# A minibinder against the Fe2OG dioxygenase domain of IL0759

The surface covered by this binder consisted mostly of β-strands, with hydrophobic side chains bordered by charged ones. It belonged to the Fe2OG dioxygenase domain of the PKHD-type hydroxylase IL0759 from Idiomarina loihiensis. All structures and binding outcomes here were computed, and none was measured experimentally.

Target sequence: QVARVTINRYQQGEYYGTHMDDSLMNGVRTDISFTLGLSPLSDFEGGELVIEDASGERSWRLGQGDILMYPSHYLHRVNPVTKGSRLAMIGWVQS

Starting binder, 64 residues: MPPETKELEPIIDGDDLTFFIPEVEIKVVLNPKKRKITLYDLKTGKEKSGQFPPDVEFQSFKLN

Predicted starting complex, target first:
């Protein structure tokens, strides 16, 4: 039911451009993505997770223990981290 | 520049999937059957937990 889990670490200046997640990981269909923040908000600036949906863009700064769940096929990005470092756990699950 | 990415392998104990993140001294335990997630801050001994909702649309929540 959980197909894959990764850790992403963003240092100053790093970002992830707009994309959608894969629909198949490790032989498992992945319908849902989640991001769990692992860094306190005081540890970084920028690093917004931005999700594009039918109504436009929505953004979140995910601190330690904050989770966002979204359909894996939604376009999303992470804006540049402008100071500090942002650590997050990303998981992909079959619905 | 893209971030550093590392795939994690869980420690499996029954239905629990445990992930250690030594860089920040955190342990995360996922229980997919119960839709439960617990974050342990190993520096302080504090823990936060929550449940994924059963019908996941687009949603954010905070572990407590």
């Amino acid at each position: 039911q959980v197909a894959r889990v990764t850790i992403n670490r963003y240092q100053q200046g790093e970002y992830y451009g707009t994309h959608m997640d894969d629909s198949l990981m490790n032989g498992v269909r992945t319908d849902i993505s989640f991001t769990l923040g692992l860094s306190p908000l005081s540890d970084f600036e920028g690093g917004e997770l931005v999700i594009e949906d039918a109504s436009g863009e929505r953004s979140w700064r995910l601190g330690q223990g904050d989770i966002l769940m979204y359909p894996s096929h939604y376009l999303h990005r992470v804006n540049p981290v402008t100071k500090g470092s942002r650590l997050a756990m990303i998981g992909w699950v079959q619905s | 520049m893209p971030p550093e990415t590392k795939e994690l392998e869980p420690i499996i104990d029954g239905d629990d999937l445990t992930f250690f993140i030594p860089e920040v001294e955190i342990k995360v335990v996922l229980n997919p059957k119960k839709r439960k997630i617990t974050l342990y801050d190993l520096k302080t001994g504090k823990e936060k937990s929550g449940q994924f909702p059963p019908d996941v649309e687009f949603q954010s929540f905070k572990l407590n």

Each variant made two replacements in the parent sequence, meaning the best design up to that point, and was compared with it.

## 1. E7Y and I37W

Binder E7 formed a salt bridge with target R4 and touched target T6, while binder I37 rested against target I67. Replacing both strand residues with aromatics gave a large predicted loss.

Y7 kept both neighbors without the charge pairing, and W37 reached target I67 and M69. The missing charge or the added bulk could have been responsible.

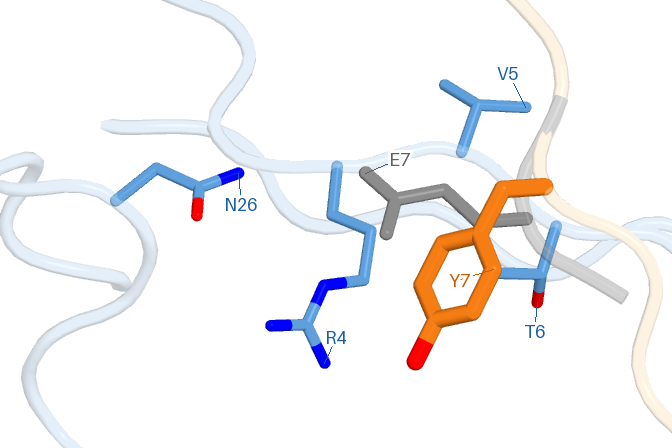
E7Y beside target R4 and T6, with the old side chain gray, the new one orange and target residues blue. Only one of the repeated predictions is pictured each time, with dashes for its possible hydrogen bonds; the text counts only contacts that most of the models share.

## 2. E7Y and L17V

E7Y again replaced the partner of target R4, now alongside a shortening of binder L17, which touched target V2. This variant scored far below the parent sequence.

The salt bridge disappeared, and V17 had no stable target contact. Tyrosine was common to both large losses, making it a suspect, although it was never tested alone.

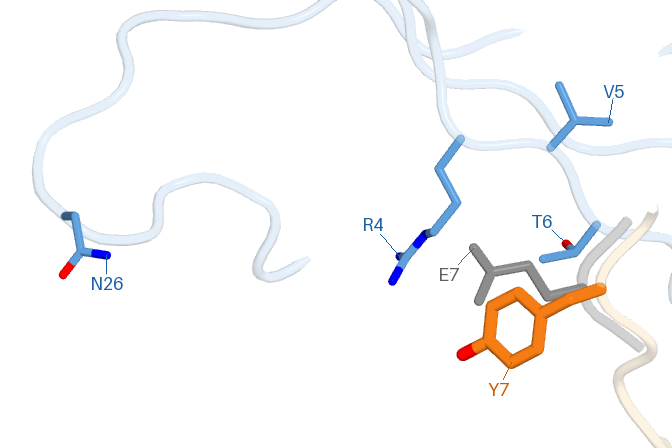
E7Y with target R4, V5, T6 and N26.

## 3. E57H and F61D

Binder loop residue E57 grazed target M69, and binder F61 met target I67 through both its ring and a backbone hydrogen bond. The replacements were predicted to be neutral and were not kept.

H57 only brushed the target. D61 lost the side-chain contact but preserved the hydrogen bond, suggesting that strand pairing mattered more here than the ring.

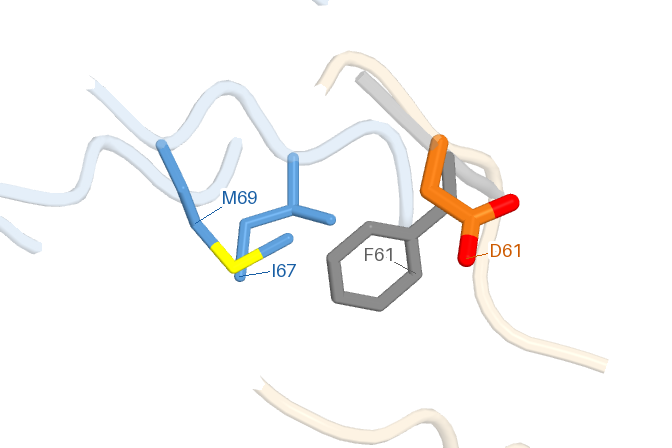
F61D near target I67 and M69.

## 4. E7Q and Q59I

Binder E7 paired with the charge of target R4, and binder Q59 shared a backbone hydrogen bond with target M69. With glutamine and isoleucine in their places, the variant was a poorer predicted binder.

Q7 touched target R4 and T6 without a salt bridge, and I59 kept the backbone bond. Binder I37 and L63 also lost target I67, so looser hydrophobic packing may have contributed.

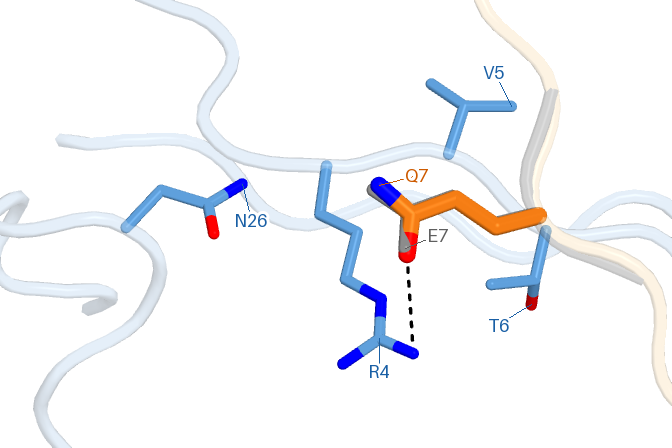
E7Q beside target R4 and T6.

## 5. L39G and F58Y

Binder L39 lay against target L36, while binder F58 sat among target I51, R58, W60, L68, Y70 and Y74. The pair of replacements was predicted to be deleterious.

Y58 gained a hydrogen bond to target D53 but left L68. Neither G39 nor binder V28 reached target L36, although binder L63 now did. Glycine may have left a cavity or loosened its strand, but its effect could not be separated from the tyrosine's.

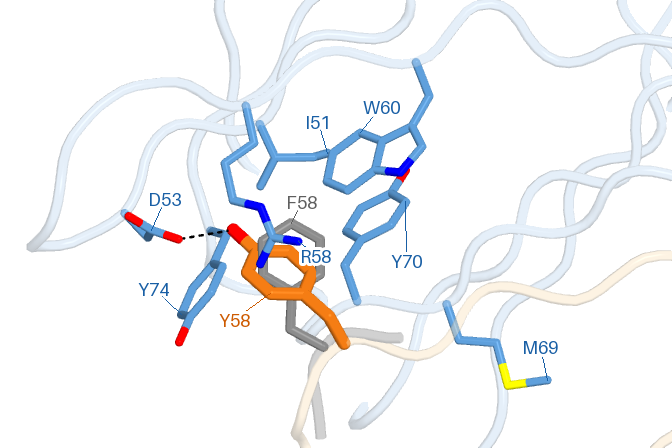
F58Y among target I51, D53, W60, Y70 and Y74.

## 6. I37V and K48E

These replacements trimmed binder I37, which contacted target I67, and reversed the charge of binder K48, which skimmed target Q64. The result scored below the parent sequence.

V37 made no lasting target contact, binder L63 lost target I67, and E48 remained peripheral. Valine is one carbon smaller than isoleucine and may have been too short to fill the space.

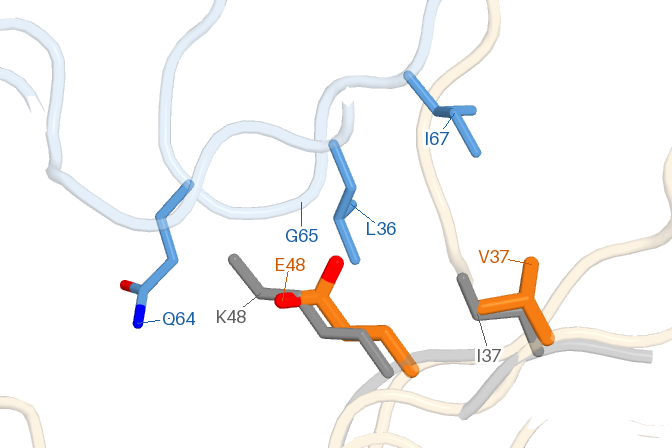
I37V and K48E with target L36, Q64, G65 and I67.

## 7. E7T and V56G

Threonine replaced binder E7, next to target R4 and T6, and glycine replaced binder loop residue V56, next to target I32. This was a predicted gain, and both replacements entered the parent sequence.

T7 touched R4 without a salt bridge, and G56 only grazed target I32 and M69. These reduced contacts did not explain the gain. Threonine's preference for strands or glycine's freedom in loops might have helped.

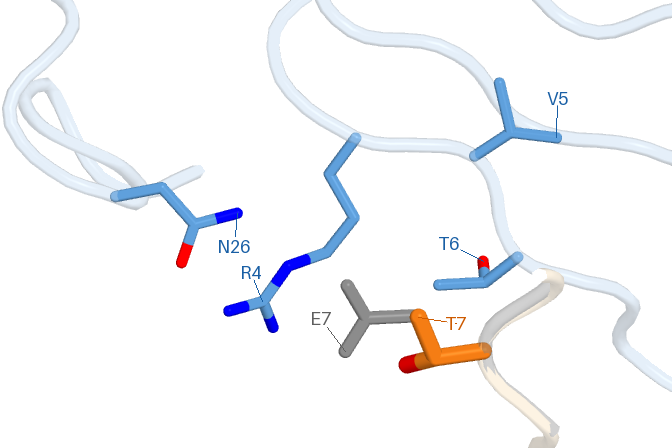
E7T with target R4, V5 and T6.

## 8. L8F and G56V

Binder L8 made a backbone hydrogen bond to target V5 and leaned on target I7, whereas binder G56 hardly met the target. Enlarging both left predicted binding about level, so the parent sequence stayed.

F8 retained I7 but lost the hydrogen bond, and V56 contacted target M69. A new hydrogen bond from binder E23 to target S85 may have offered some compensation.

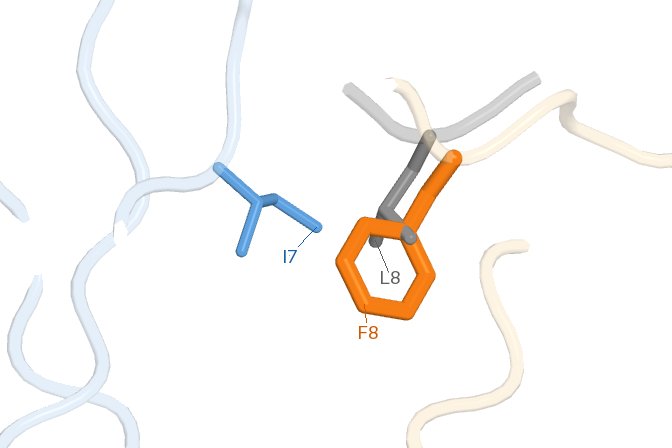
L8F near target I7, with the old binder laid onto the new pose.

## 9. P32Q and E57V

Both binder loop residues had only faint contacts, P32 with target Q1 and V2, and E57 with target M69. Their replacement was predicted to be neutral and was not carried forward.

Q32 hydrogen-bonded to the backbone of target V2. V57 met target I32 and P71 and formed a backbone bond with Y70. Ordering these loops may have cost as much as the new interactions supplied.

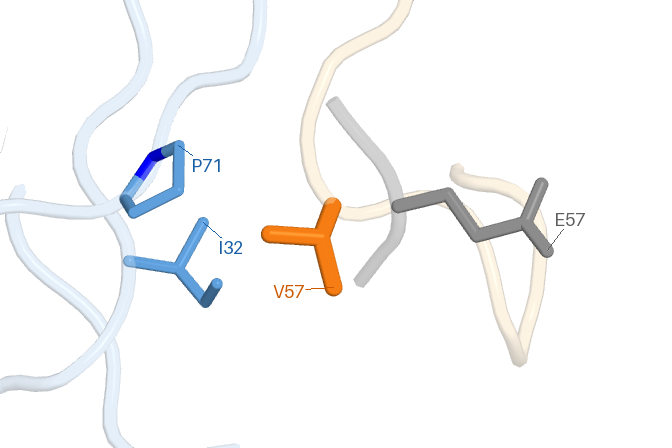
E57V beside target I32 and P71.

## 10. T7L and L8I

Binder T7 touched target R4, and binder L8 engaged target V5 and I7. The variant scored about the same as the parent sequence, which was retained.

L7 added target T6, and I8 added side-chain contact with V5 while keeping its backbone bond. This stretch appeared to tolerate aliphatic side chains without profiting from the extra packing.

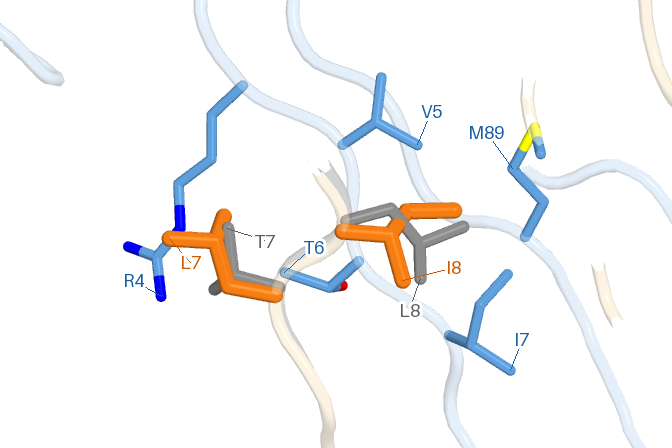
T7L and L8I along target R4, V5, T6 and I7.

## 11. D55K and Q59S

Binder loop residue D55 had no consistent target contact, and binder Q59 was paired with the backbone of target M69. Lysine and serine together made a better predicted binder, which became the parent sequence.

K55 likewise had no steady partner, and S59 kept the backbone bond. Elsewhere, binder L8, I21 and V24 gained packing against target V5, M89 and L38, respectively, while other contacts lapsed. The benefit may have been indirect, since the edited sites offered no explanation.

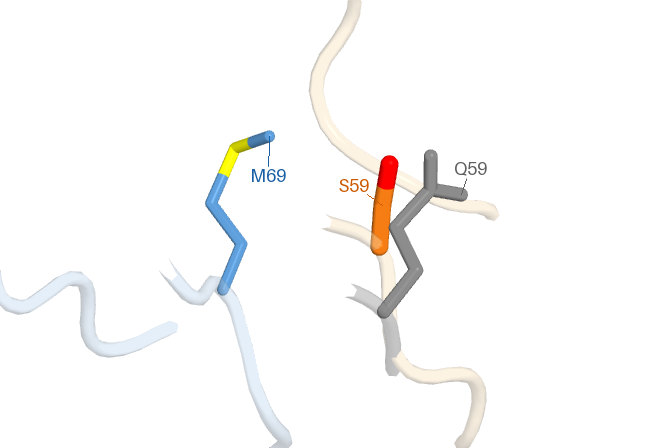
Q59S next to target M69.

## 12. S60Q and K62I

On the binder's last strand, S60 lay against target L68 and K62 formed a salt bridge with target D66. Replacing them was predicted to be strongly deleterious.

Q60 kept L68 and gained a hydrogen bond to target W60, but I62 scarcely reached target G65 and D66. Placing a hydrophobic residue beside that acid was a plausible cause, though crowding by glutamine could not be excluded.

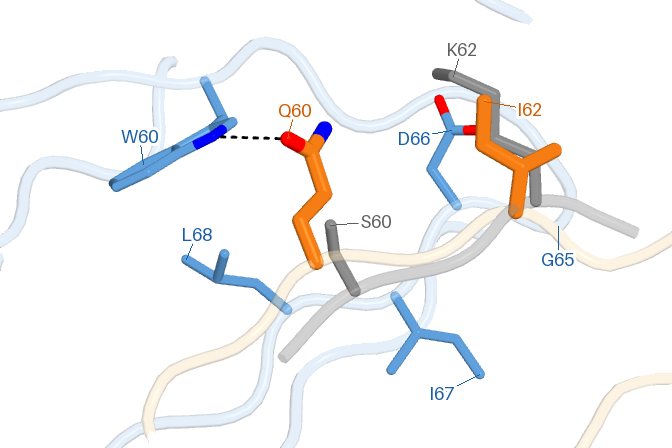
S60Q and K62I with target W60, D66 and L68.

## 13. T7E and F58L

Binder T7 now only brushed target R4, V5 and T6, while binder F58 nestled among target I51, W60, Y70, P71 and Y74. The replacements brought no clear predicted change and were set aside.

E7 restored the salt bridge to R4. L58 contacted target I51, W60 and L68 but lost the proline and tyrosines. A gain at one site may have offset a loss at the other.

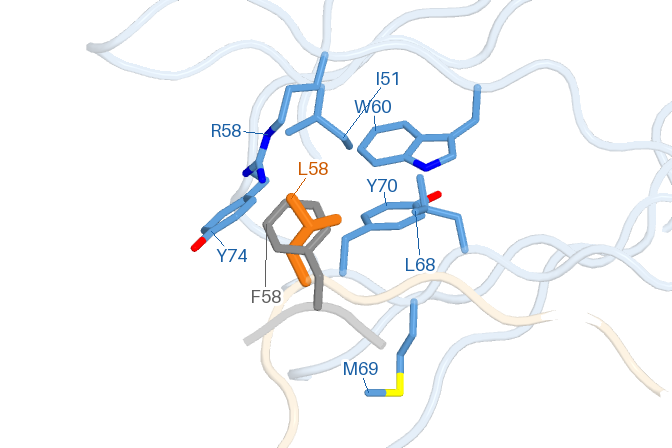
F58L among target I51, W60, L68, Y70 and Y74.

## 14. I37A and G56Y

Binder I37 contacted target F34 and I67, and binder G56 lightly touched target P71 and Y74. Shrinking the first and enlarging the second produced a predicted loss.

A37 lost its hold on the target, while Y56 spread across target I32, M69, V93 and S95. The new contacts perhaps failed to repay a gap at position 37, or the tyrosine itself strained the loop.

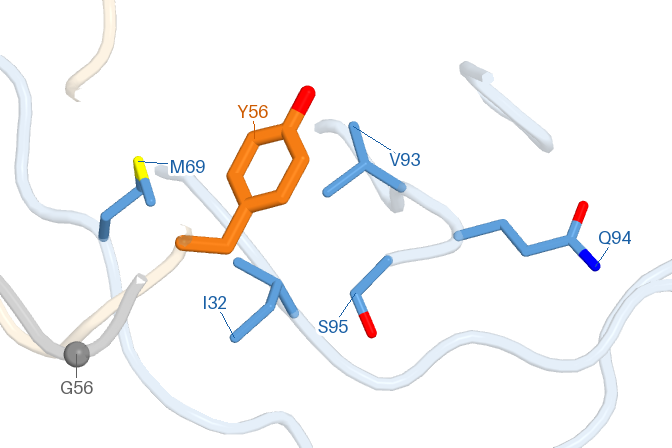
G56Y near target I32, M69, V93 and S95, with the old binder laid onto the new pose.

## 15. P32L and G56I

Binder P32 rested on target Q1, and binder G56 lay at the fringe of target P71 and Y74. With larger hydrophobic residues in both loops, the variant scored below the parent sequence.

L32 reached target Q1 and V2, and I56 met target I32 and M69. However, binder L30 lost target V2 and F34. Proline and glycine may have supported loop shapes that favored the surrounding packing.

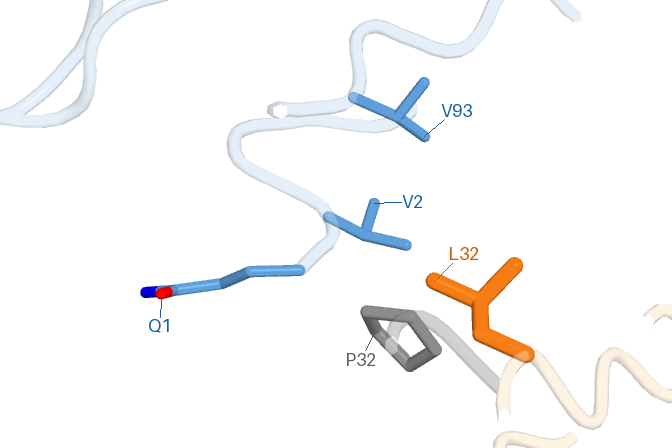
P32L with target Q1, V2 and V93.

## 16. T7E and F19Y

Binder T7 had marginal contact with target R4, V5 and T6, and binder strand residue F19 covered target V5 and M89. The replacements were predicted to be beneficial, and both were kept.

E7 regained the R4 salt bridge, Y19 preserved the ring's contacts, and binder F52 reached target I32. The charge pair was a plausible contributor, but variant 7 had improved while losing it, and neither replacement was isolated.

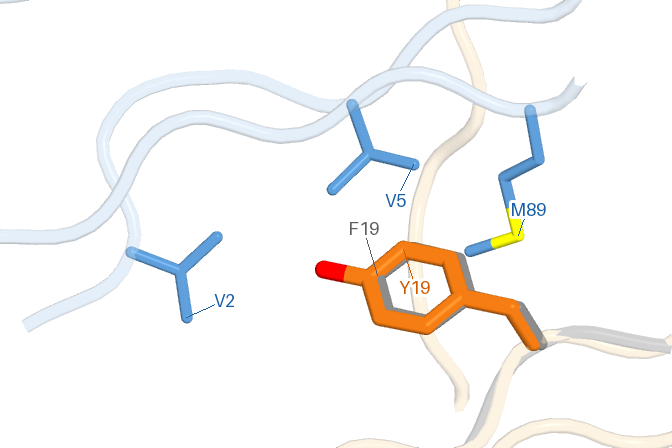
F19Y beside target V2, V5 and M89.

## The resulting design

Variant 16 was the best overall and a far better predicted binder than the start. It carried F19Y, D55K, V56G and Q59S, with position 7 back at glutamate. In its model, binder K55 formed a salt bridge with target D31, though it also lay near the like-charged target R29.

Final sequence: MPPETKELEPIIDGDDLTYFIPEVEIKVVLNPKKRKITLYDLKTGKEKSGQFPPKGEFSSFKLN

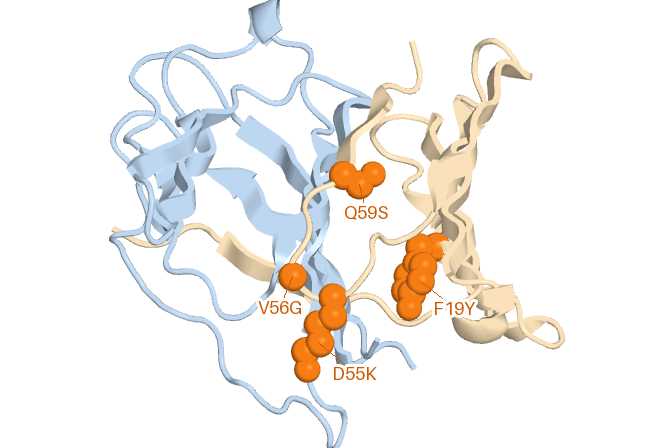
The final complex, with the target pale blue, the binder pale orange and side chains that differ from the start as orange spheres.

## What the target wanted from a binder

The predictions favored backbone pairing at both ends of the binder: positions 4, 6 and 8 with target R9, I7 and V5, and positions 59, 61 and 63 with target M69, I67 and G65. Between them, aliphatic or aromatic residues at binder positions 19, 21, 28, 30, 37, 39 and 52 covered the hydrophobic face that included target V5, F34, L36 and M89. Binder F58 occupied the patch around target W60, where leucine was also tolerated alongside T7E.

The favored binder combined glutamate at 7 facing target R4, lysine at 62 facing target D66, isoleucine at 37, lysine at 55, and small residues at 56, 59 and 60. The predictions argued against tyrosine at 7, resizing I37, glycine at 39, tyrosine or isoleucine at 56, and S60Q with K62I. All these preferences were inferred from paired replacements, and added contacts alone were an unreliable guide to predicted gains.